# Varying a nanobody against a bacterial acyl carrier protein

The starting design was a nanobody (VHH) of 118 residues, and its target was a bacterial acyl carrier protein. All structures and outcomes here come from a structural model and have not been verified by experiment.

Target sequence: MQDFPIEELYRIMSEVFMQYDFAFRPDMGAKDVPGWDSLNHSVLMMDIGNATGVDLSPEETAKLPSIGALHALILERMAQLG

Starting nanobody: QVQLVESGGGLVQPGGSLRLSCVASGFTLSGYNMNWFRQAPGKEREFVAGVRLRTGRTYYADSVKGRFTVSRDDAKNTVYLQMNSLKPEDTGVYYCKRYSREEGRNLWGQGTQVTVSS

This is the structural model for those sequences.
Amino acid sequence: MQDFPIEELYRIMSEVFMQYDFAFRPDMGAKDVPGWDSLNHSVLMMDIGNATGVDLSPEETAKLPSIGALHALILERMAQLG
Amino acid sequence: QVQLVESGGGLVQPGGSLRLSCVASGFTLSGYNMNWFRQAPGKEREFVAGVRLRTGRTYYADSVKGRFTVSRDDAKNTVYLQMNSLKPEDTGVYYCKRYSREEGRNLWGQGTQVTVSS
């Protein structure tokens, strides 16, 4: 069974945004996270793909309101791969 | 032993071209998304280009669009960065990078120096 806890998403985000002491929360959006611009959003989607096998579009996911919504989408798409 | 090794850097005049190589060992590139980053002295590392190796879709920073092209040779386990119309602003150390779930961090190559100077 493939598992992807939200804490792993936080680790990926810390690497992408270079935010190693930042306290991520599920209700945060891109405006709440320093370094979350369009280029880093594209990198984030690629790194999520390496971790999970889920290929998310940067354009599709740019509309999501929060980290929690992104995590839920990742889990939904991982279940569809199975 | 998972490793990324960049090569192909050098000194070139403005308007010139270089092709960088990123050779992987210890894993097969075709299963992963790969990125090129660069870092100039005194500046933060910045994204240059990336490729989704499963689909071949590519992504470029606005500053390099139309000038740089990512490609791959799966038989050689290598990703390339073709850099044309080089500018002094392109000067820096170029790295290839893959996120590793197993290590919970990015795996970086050692880097290859590109210097664009008249």
């Amino acid at each position: 069974m493939q598992d992807f806890p939200i804490e792993e998403l936080y680790r990926i985000m810390s690497e992408v945004f270079m935010q190693y002491d930042f306290a991520f929360r599920p209700d945060m959006g891109a405006k709440d996270v320093p370094g979350w611009d369009s280029l880093n959003h594209s990198v984030l989607m690629m790194d999520i793909g390496n971790a999970t096998g889920v290929d998310l579009s940067p354009e599709e996911t740019a509309k999501l309101p929060s980290i929690g919504a992104l995590h839920a989408l990742i889990l939904e798409r991982m279940a569809q791969l199975g | 032993q998972v490793q990324l090794v960049e090569s192909g850097g050098g000194l070139v005049q403005p308007g010139g071209s270089l092709r960088l190589s990123c050779v992987a060992s210890g894993f097969t590139l075709s299963g992963y998304n790969m990125n090129w980053f660069r870092q100039a002295p005194g500046k933060e590392r910045e994204f240059v280009a990336g490729v989704r190796l499963r689909t071949g879709r590519t992504y470029y920073a606005d500053s390099v669009k139309g000038r740089f092209t990512v490609s791959r040779d799966d038989a050689k386990n290598t990703v390339y960065l073709q850099m044309n119309s080089l500018k002094p602003e392109d000067t820096g150390v170029y790295y290839c990078k893959r996120y590793s779930r197993e290590e919970g961090r990015n795996l970086w190559g050692q880097g290859t120096q590109v210097t664009v100077s008249s």

Numbering runs sequentially along each chain, without an antibody scheme. The binder sat against a helical face of the target, with its Asn33, Asn35, Phe47, Arg52 and Tyr59 gathered around the target's Met46. Its framework phenylalanines, Phe37 and Phe47, rested on the target's Val43.

Acidic target residues bordered this greasy patch. In the binder's CDR2, Arg52 and Arg57 formed salt bridges with the target's Asp55 and Glu59, respectively. In CDR3, Lys97 and Arg101 did the same with the target's Asp47 and Glu8.

Each variant was built on the running best, initially the starting design, and compared with it. Every change was in the binder.

## 1. Positions 59 and 106

This variant changed tyrosine 59 to phenylalanine in CDR2 and asparagine 106 to serine in CDR3. Tyr59 had rested against the target's Met46 and Pro58, while Asn106 only grazed its Glu15 and Asp47.

The predicted verdict on the pair was improved binding, and it became the running best. Phe59 kept the ring's contacts and added the target's Ser42. Ser106 hydrogen-bonded to the target's Glu15 through both backbone and side chain, and the binder's framework Glu44 settled against the target's Met18. A less polar ring may have suited the methionine and proline, and a short hydroxyl the glutamate, but neither change was tested alone.

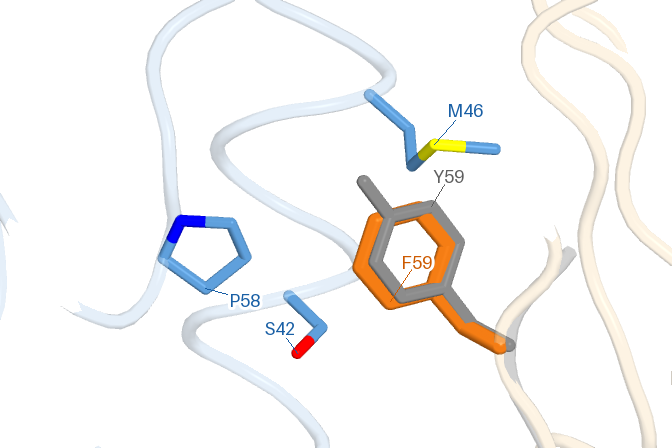
Tyrosine 59 to phenylalanine, with the old side chain gray, the new one orange and the target's Ser42, Met46 and Pro58 blue. Here and below, any dashes link polar atoms that lie close in one sampled model; some don't hold up in repeat predictions, and the text doesn't count them.

## 2. Positions 33 and 106

Here the changes were asparagine 33 to serine in CDR1 and serine 106 to asparagine. Asn33 had lain against the target's Met46 and hydrogen-bonded to that residue's backbone, to Asp55 and, through its own backbone, to Asn50. Ser106 had held the target's Glu15.

Next to the running best, this variant was predicted to bind far worse, and it was dropped. The model could not place it reliably. Asn106 had been tolerated in the starting design, which casts some suspicion on Ser33, perhaps too polar for its size beside a methionine.

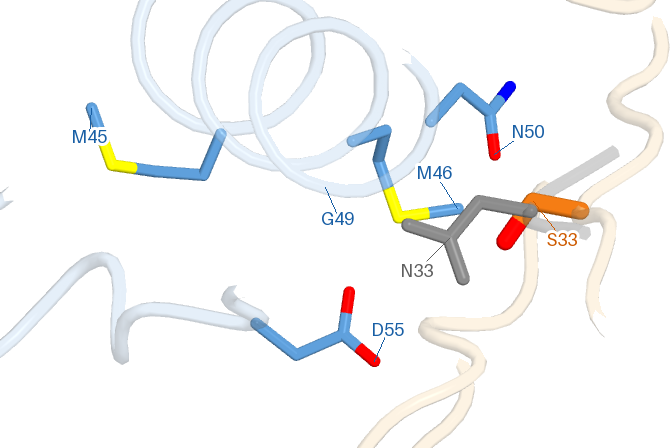
Asparagine 33 to serine, overlaid on the earlier pose, with the target's Met46, Asn50 and Asp55.

## 3. Positions 28 and 51

The variant changed threonine 28 to isoleucine in CDR1 and valine 51 to isoleucine in CDR2. Thr28 had no lasting contact with the target, and Val51 merely brushed the target's Met46.

After these changes, the binder was expected to hold on more tightly, and both were carried forward. Ile28 still made no steady contact and Ile51 still only brushed Met46, so the contacts did not explain the gain. The larger side chains may have helped support the binder's own loops.

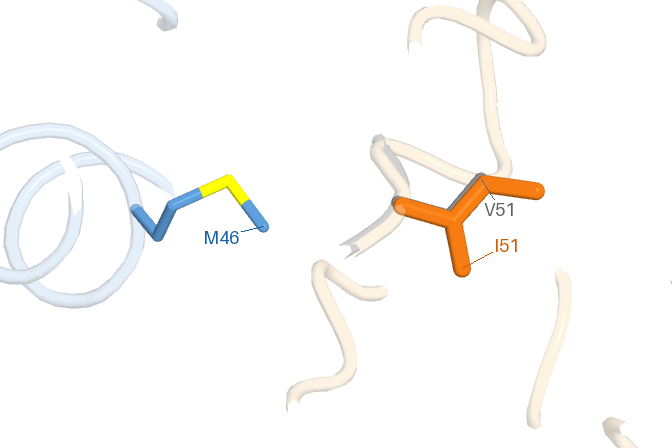
Valine 51 to isoleucine, near the target's Met46.

## 4. Positions 33 and 102

The changes were asparagine 33 to alanine and, in CDR3, glutamate 102 to serine. Asn33 still had its contacts with the target's Met46, Asn50 and Asp55, whereas Glu102 had no steady partner.

With these changes, computed binding went up, giving a new running best. Ala33 gave up the side-chain hydrogen bonds but kept the contact with Met46 and the backbone bond to Asn50. The binder's Asn35 and Phe47 regained contact with Met46, while its Arg52 left that side chain and bonded to the target's Met45 backbone.

A methyl group may have suited the methionine better than an amide or a hydroxyl. Ser102 made no steady contact, but removing a negative charge could also have helped against this acidic surface.

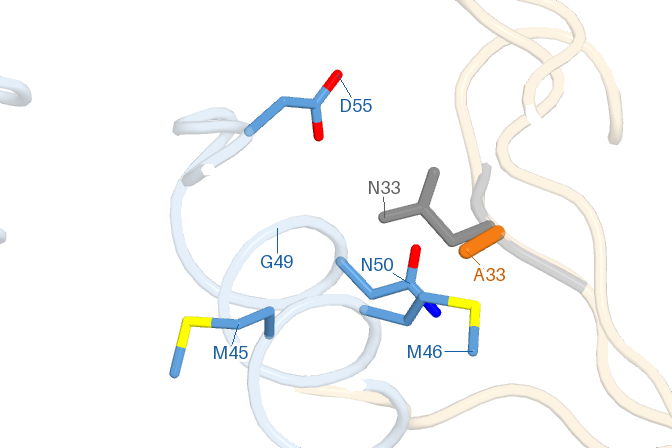
Asparagine 33 to alanine, with the target's Met45, Met46, Asn50 and Asp55.

## 5. Positions 98 and 106

In CDR3, this variant changed arginine 98 to lysine and serine 106 to isoleucine. Arg98 had skimmed the target's Asn50, and Ser106 had hydrogen-bonded to its Glu15.

Introduced into the binder, the pair gave a severely compromised predicted affinity and was discarded. No dependable binding position emerged. Isoleucine has no hydroxyl to offer a glutamate, although the lysine may also have disturbed the loop.

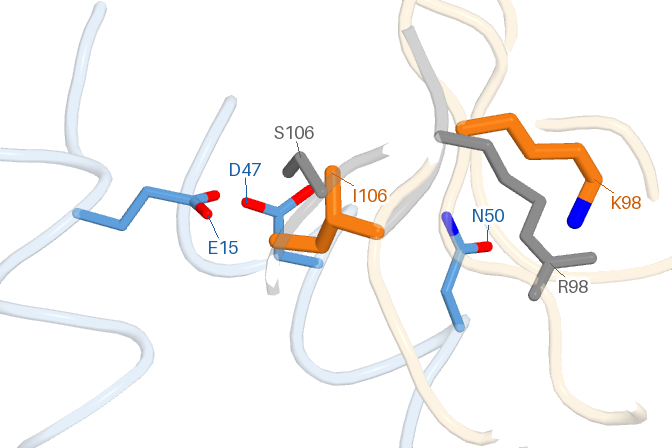
Serine 106 to isoleucine and arginine 98 to lysine, overlaid on the earlier pose, with the target's Glu15, Asp47 and Asn50.

## 6. Positions 32 and 59

The changes were tyrosine 32 to threonine in CDR1 and phenylalanine 59 to isoleucine. Tyr32 had leaned on the target's Asn50, and Phe59 on its Ser42, Met46 and Pro58.

Modelled binding went down sharply, so the running best stood. Thr32 hardly reached Asn50, and Ile59 traded Pro58 for the target's Leu39. The binder's Arg54 lost its hold on the target's Gly49, Gly53 and Asp55. New contacts from the binder's Arg52 to Met46 and Tyr99 to Glu8 evidently did not compensate. The smaller side chains probably could not span the surfaces the rings had covered.

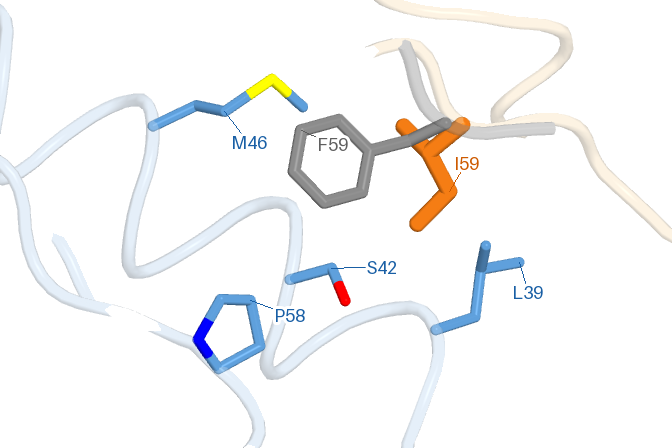
Phenylalanine 59 to isoleucine, with the target's Leu39, Ser42, Met46 and Pro58.

## 7. Positions 35 and 54

This variant changed asparagine 35 to threonine in CDR1 and arginine 54 to isoleucine in CDR2. Asn35 had touched the target's Met46. Arg54 had bonded to the target's Gly49 backbone, lain against Gly53 and formed a salt bridge with Asp55.

The predicted verdict was greatly reduced binding, and neither change was kept. The binder adopted a different pose, with Thr35 grazing the target's Met18 and Ile54 lacking any steady contact. Losing a charged anchor at the target's Asp55 loop may have allowed the shift.

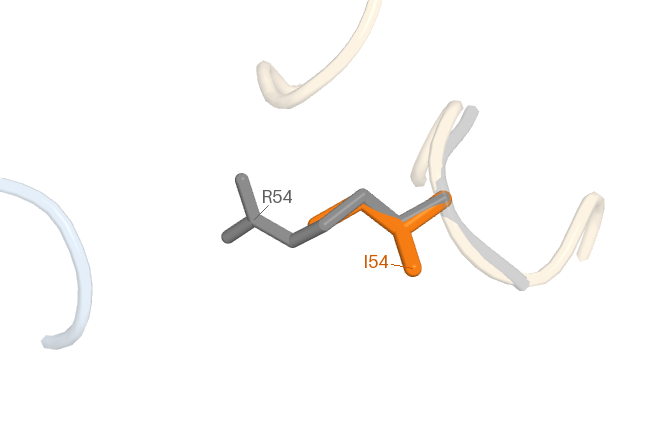
Arginine 54 to isoleucine, with the earlier binder overlaid on the variant's pose and no target residues drawn.

## 8. Positions 50 and 106

Here the changes were glycine 50 to arginine in CDR2 and serine 106 to proline. Gly50 had lightly touched the target's Met46, and Ser106 had bonded to its Glu15.

Next to the running best, the variant was computed to bind much worse and was set aside. Its placement was uncertain. Arginine probably crowded the space around Met46, and proline has neither the backbone NH nor the hydroxyl that serine could offer Glu15.

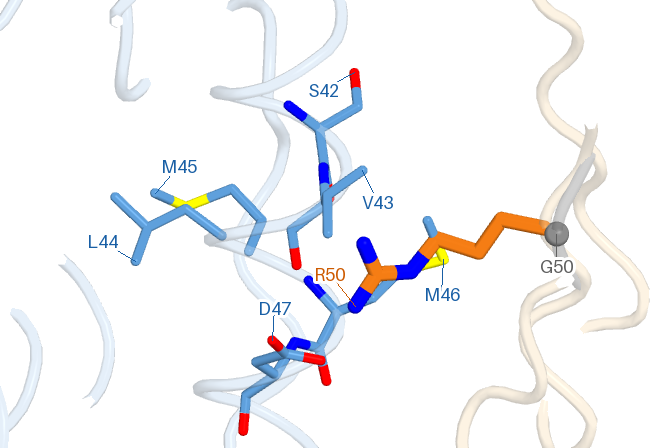
Glycine 50 to arginine, overlaid on the earlier pose, with the target's Val43, Met46 and Asp47.

## 9. Positions 52 and 106

The variant changed arginine 52 to threonine and serine 106 to lysine. Arg52 had paired with the target's Asp55 and bonded to the backbones of its Met45 and Leu56. Ser106 had engaged the target's Glu15.

After these changes, the binder was predicted to hold on far more loosely, and both were dropped. The model settled on no trustworthy pose. Threonine presumably lacked the reach and charge to replace arginine, while lysine, though complementary to Glu15 in charge, may have been too long.

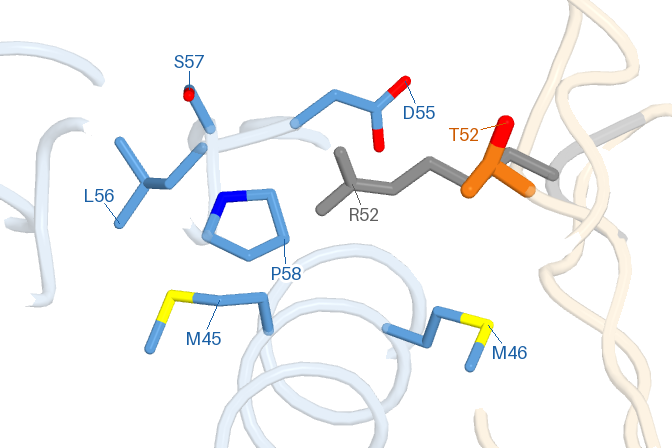
Arginine 52 to threonine, overlaid on the earlier pose, with the target's Met45, Asp55 and Leu56.

## 10. Positions 32 and 106

The changes were tyrosine 32 to serine and serine 106 to valine, at the residues that met the target's Asn50 and Glu15, respectively.

With this pair, expected binding fell steeply, leaving the running best in place. No convincing complex was modelled. Serine, like threonine before it, probably covered too little of Asn50, and valine would have put a nonpolar group beside a carboxylate.

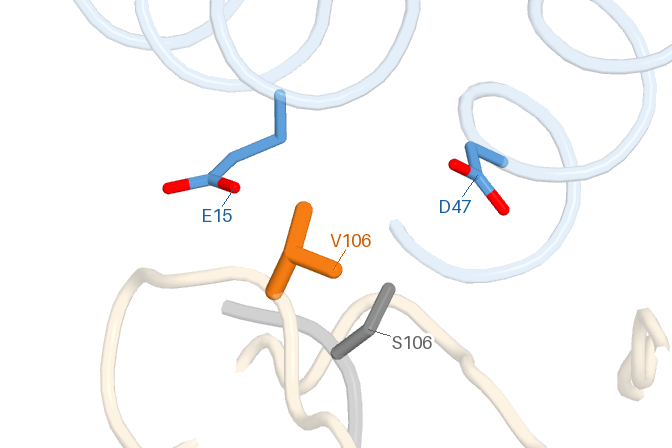
Serine 106 to valine, with the target's Glu15 and Asp47.

## 11. Positions 97 and 101

This variant changed lysine 97 to isoleucine and arginine 101 to glycine, both in CDR3. Lys97 had formed a salt bridge with the target's Asp47. Arg101 had formed one with the target's Glu8, touched its Ala51 and bonded to its Asp3 backbone.

The pair gave a badly compromised predicted affinity and was not retained. The binder had no well-defined position. Removing both positive charges probably cost CDR3 much of its attraction to the acidic surface.

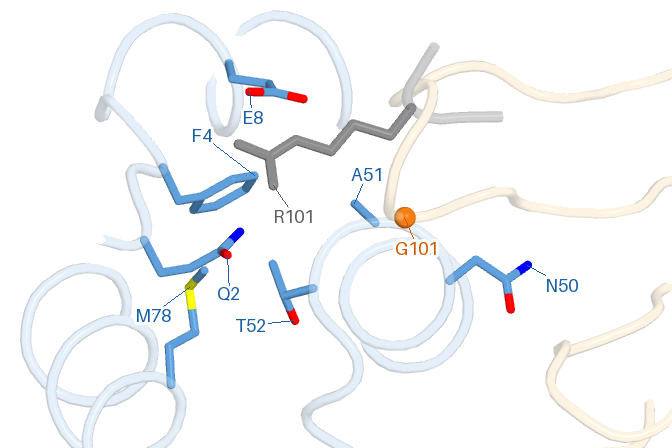
Arginine 101 to glycine, overlaid on the earlier pose, with the target's Phe4, Glu8 and Ala51.

## 12. Positions 33 and 106

The changes were alanine 33 to arginine and serine 106 to threonine. Ala33 had sat against the target's Met46, with its backbone bonded to Asn50, and Ser106 had held the target's Glu15.

Computed binding went down a long way, and the variant was discarded. Its pose was unreliable. Threonine preserved a hydroxyl, so the bulky arginine against the target's helix seemed the likelier cause, although threonine's extra methyl could not be excluded.

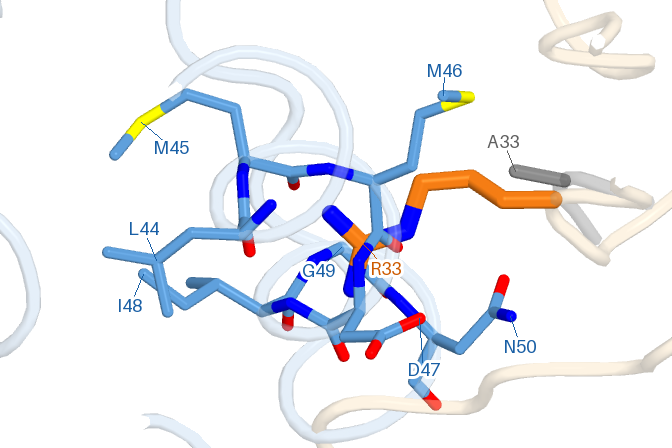
Alanine 33 to arginine, overlaid on the earlier pose, with the target's Met46, Gly49 and Asn50.

## 13. Positions 51 and 99

This variant changed isoleucine 51 to leucine and, in CDR3, tyrosine 99 to tryptophan. Ile51 had only brushed the target's Met46, while Tyr99 had nestled against its Ile12, Asp47 and Ala51.

The predicted verdict was much reduced binding, so the running best remained. The model could not dock the variant with confidence. Tryptophan may have been too broad for the space between the target's helices, or leucine's different branching may have unsettled CDR2.

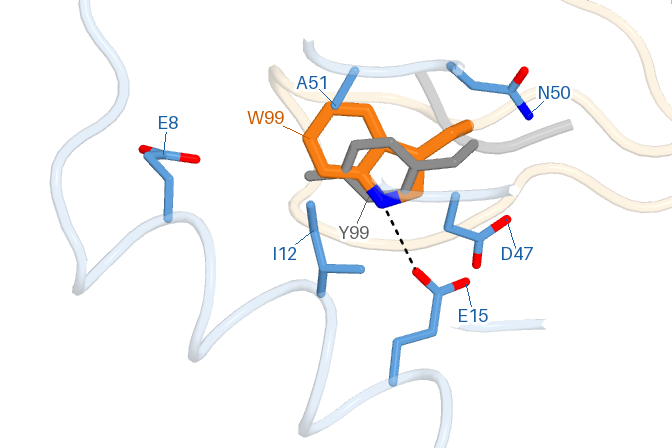
Tyrosine 99 to tryptophan, with the target's Ile12, Asp47 and Ala51.

## 14. Positions 59 and 101

The changes were phenylalanine 59 to leucine and arginine 101 to lysine. Phe59 had covered the target's Ser42, Met46 and Pro58, and Arg101 had engaged its Asp3, Glu8 and Ala51.

Next to the running best, this variant was expected to bind far worse and was dropped. No clear pose was found. Both changes preserved general character but altered shape, so the flat ring, arginine's forked hydrogen-bonding tip or both may have mattered.

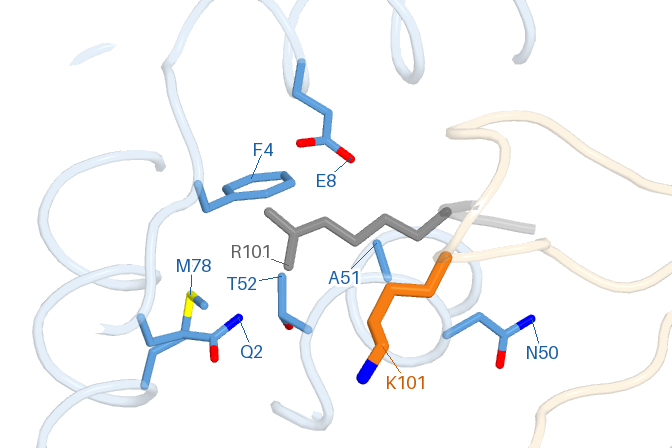
Arginine 101 to lysine, overlaid on the earlier pose, with the target's Phe4, Glu8 and Ala51.

## 15. Positions 101 and 106

This variant changed arginine 101 to lysine and serine 106 to lysine. The old residues had bonded to the target's Glu8 and Glu15, respectively, with Arg101 also reaching the target's Asp3 backbone.

After these changes, the binder's predicted hold was much looser, and neither was kept. Its position could not be established. Added positive charge apparently could not replace well-placed hydrogen bonds, although neither lysine was tested alone.

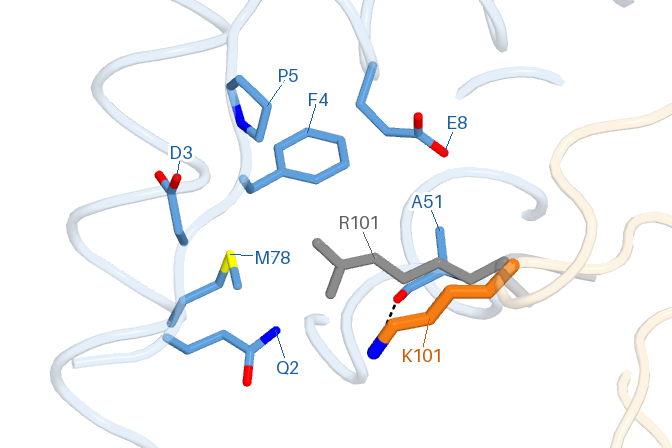
Arginine 101 to lysine, with the target's Asp3, Glu8 and Ala51.

## 16. Positions 35 and 54

The changes were asparagine 35 to tryptophan and arginine 54 to leucine. Asn35 had touched the target's Met46, and Arg54 had held its Gly49, Gly53 and Asp55.

With these changes, modelled binding dropped heavily, and the variant was set aside. No credible pose resulted. Tryptophan may have overfilled the space beside Met46, and leucine, like isoleucine earlier, could not pair with Asp55.

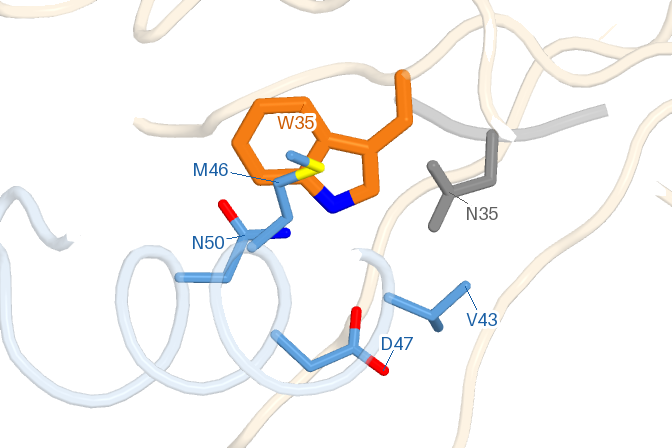
Asparagine 35 to tryptophan, with the target's Val43, Met46, Asp47 and Asn50.

## The best design and what the target wants

The overall best was variant 4, carrying Ile28, Ala33, Ile51, Phe59, Ser102 and Ser106. Its interface was modelled with confidence, and it was predicted to bind far better than the starting design.

Final nanobody: QVQLVESGGGLVQPGGSLRLSCVASGFILSGYAMNWFRQAPGKEREFVAGIRLRTGRTFYADSVKGRFTVSRDDAKNTVYLQMNSLKPEDTGVYYCKRYSRSEGRSLWGQGTQVTVSS

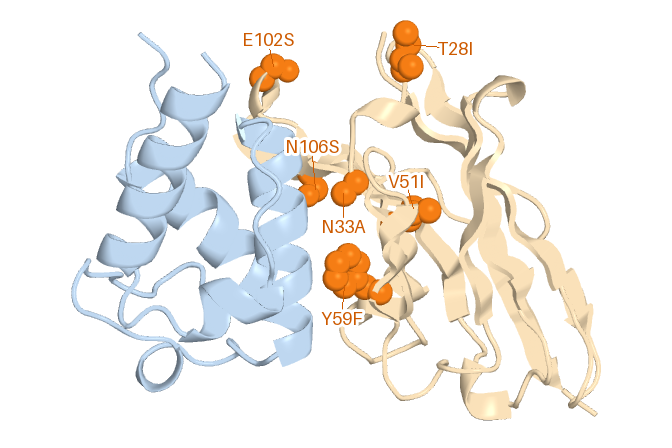
The final complex, with the target pale blue, the binder pale orange and side chains that differ from the start as orange spheres.

Because changes came in pairs, the preferences at single positions are inferences. The predictions favored a close, largely nonpolar fit around the target's Met46, with the binder's small Gly50 and Ala33, modest Asn35, and aromatic Phe47 and Phe59. They also favored tyrosine at binder position 32, against the target's Asn50, and at 99, against its Ile12 and Ala51.

Around that core, the predictions favored positive side chains of the right shape. The binder's Arg52 and Arg54 met the target's Asp55, Arg57 met Glu59, Lys97 met Asp47, and Arg101 met Glu8. At binder position 106, they favored serine, a small hydrogen-bond donor for the target's Glu15.

The predictions argued against crowding Met46, shrinking the rings at binder positions 32 and 59 or enlarging the one at 99, removing salt-bridging side chains, and replacing Ser106 with anything bulkier or nonpolar. Even conservative swaps, such as arginine to lysine, appeared only in variants expected to bind much worse.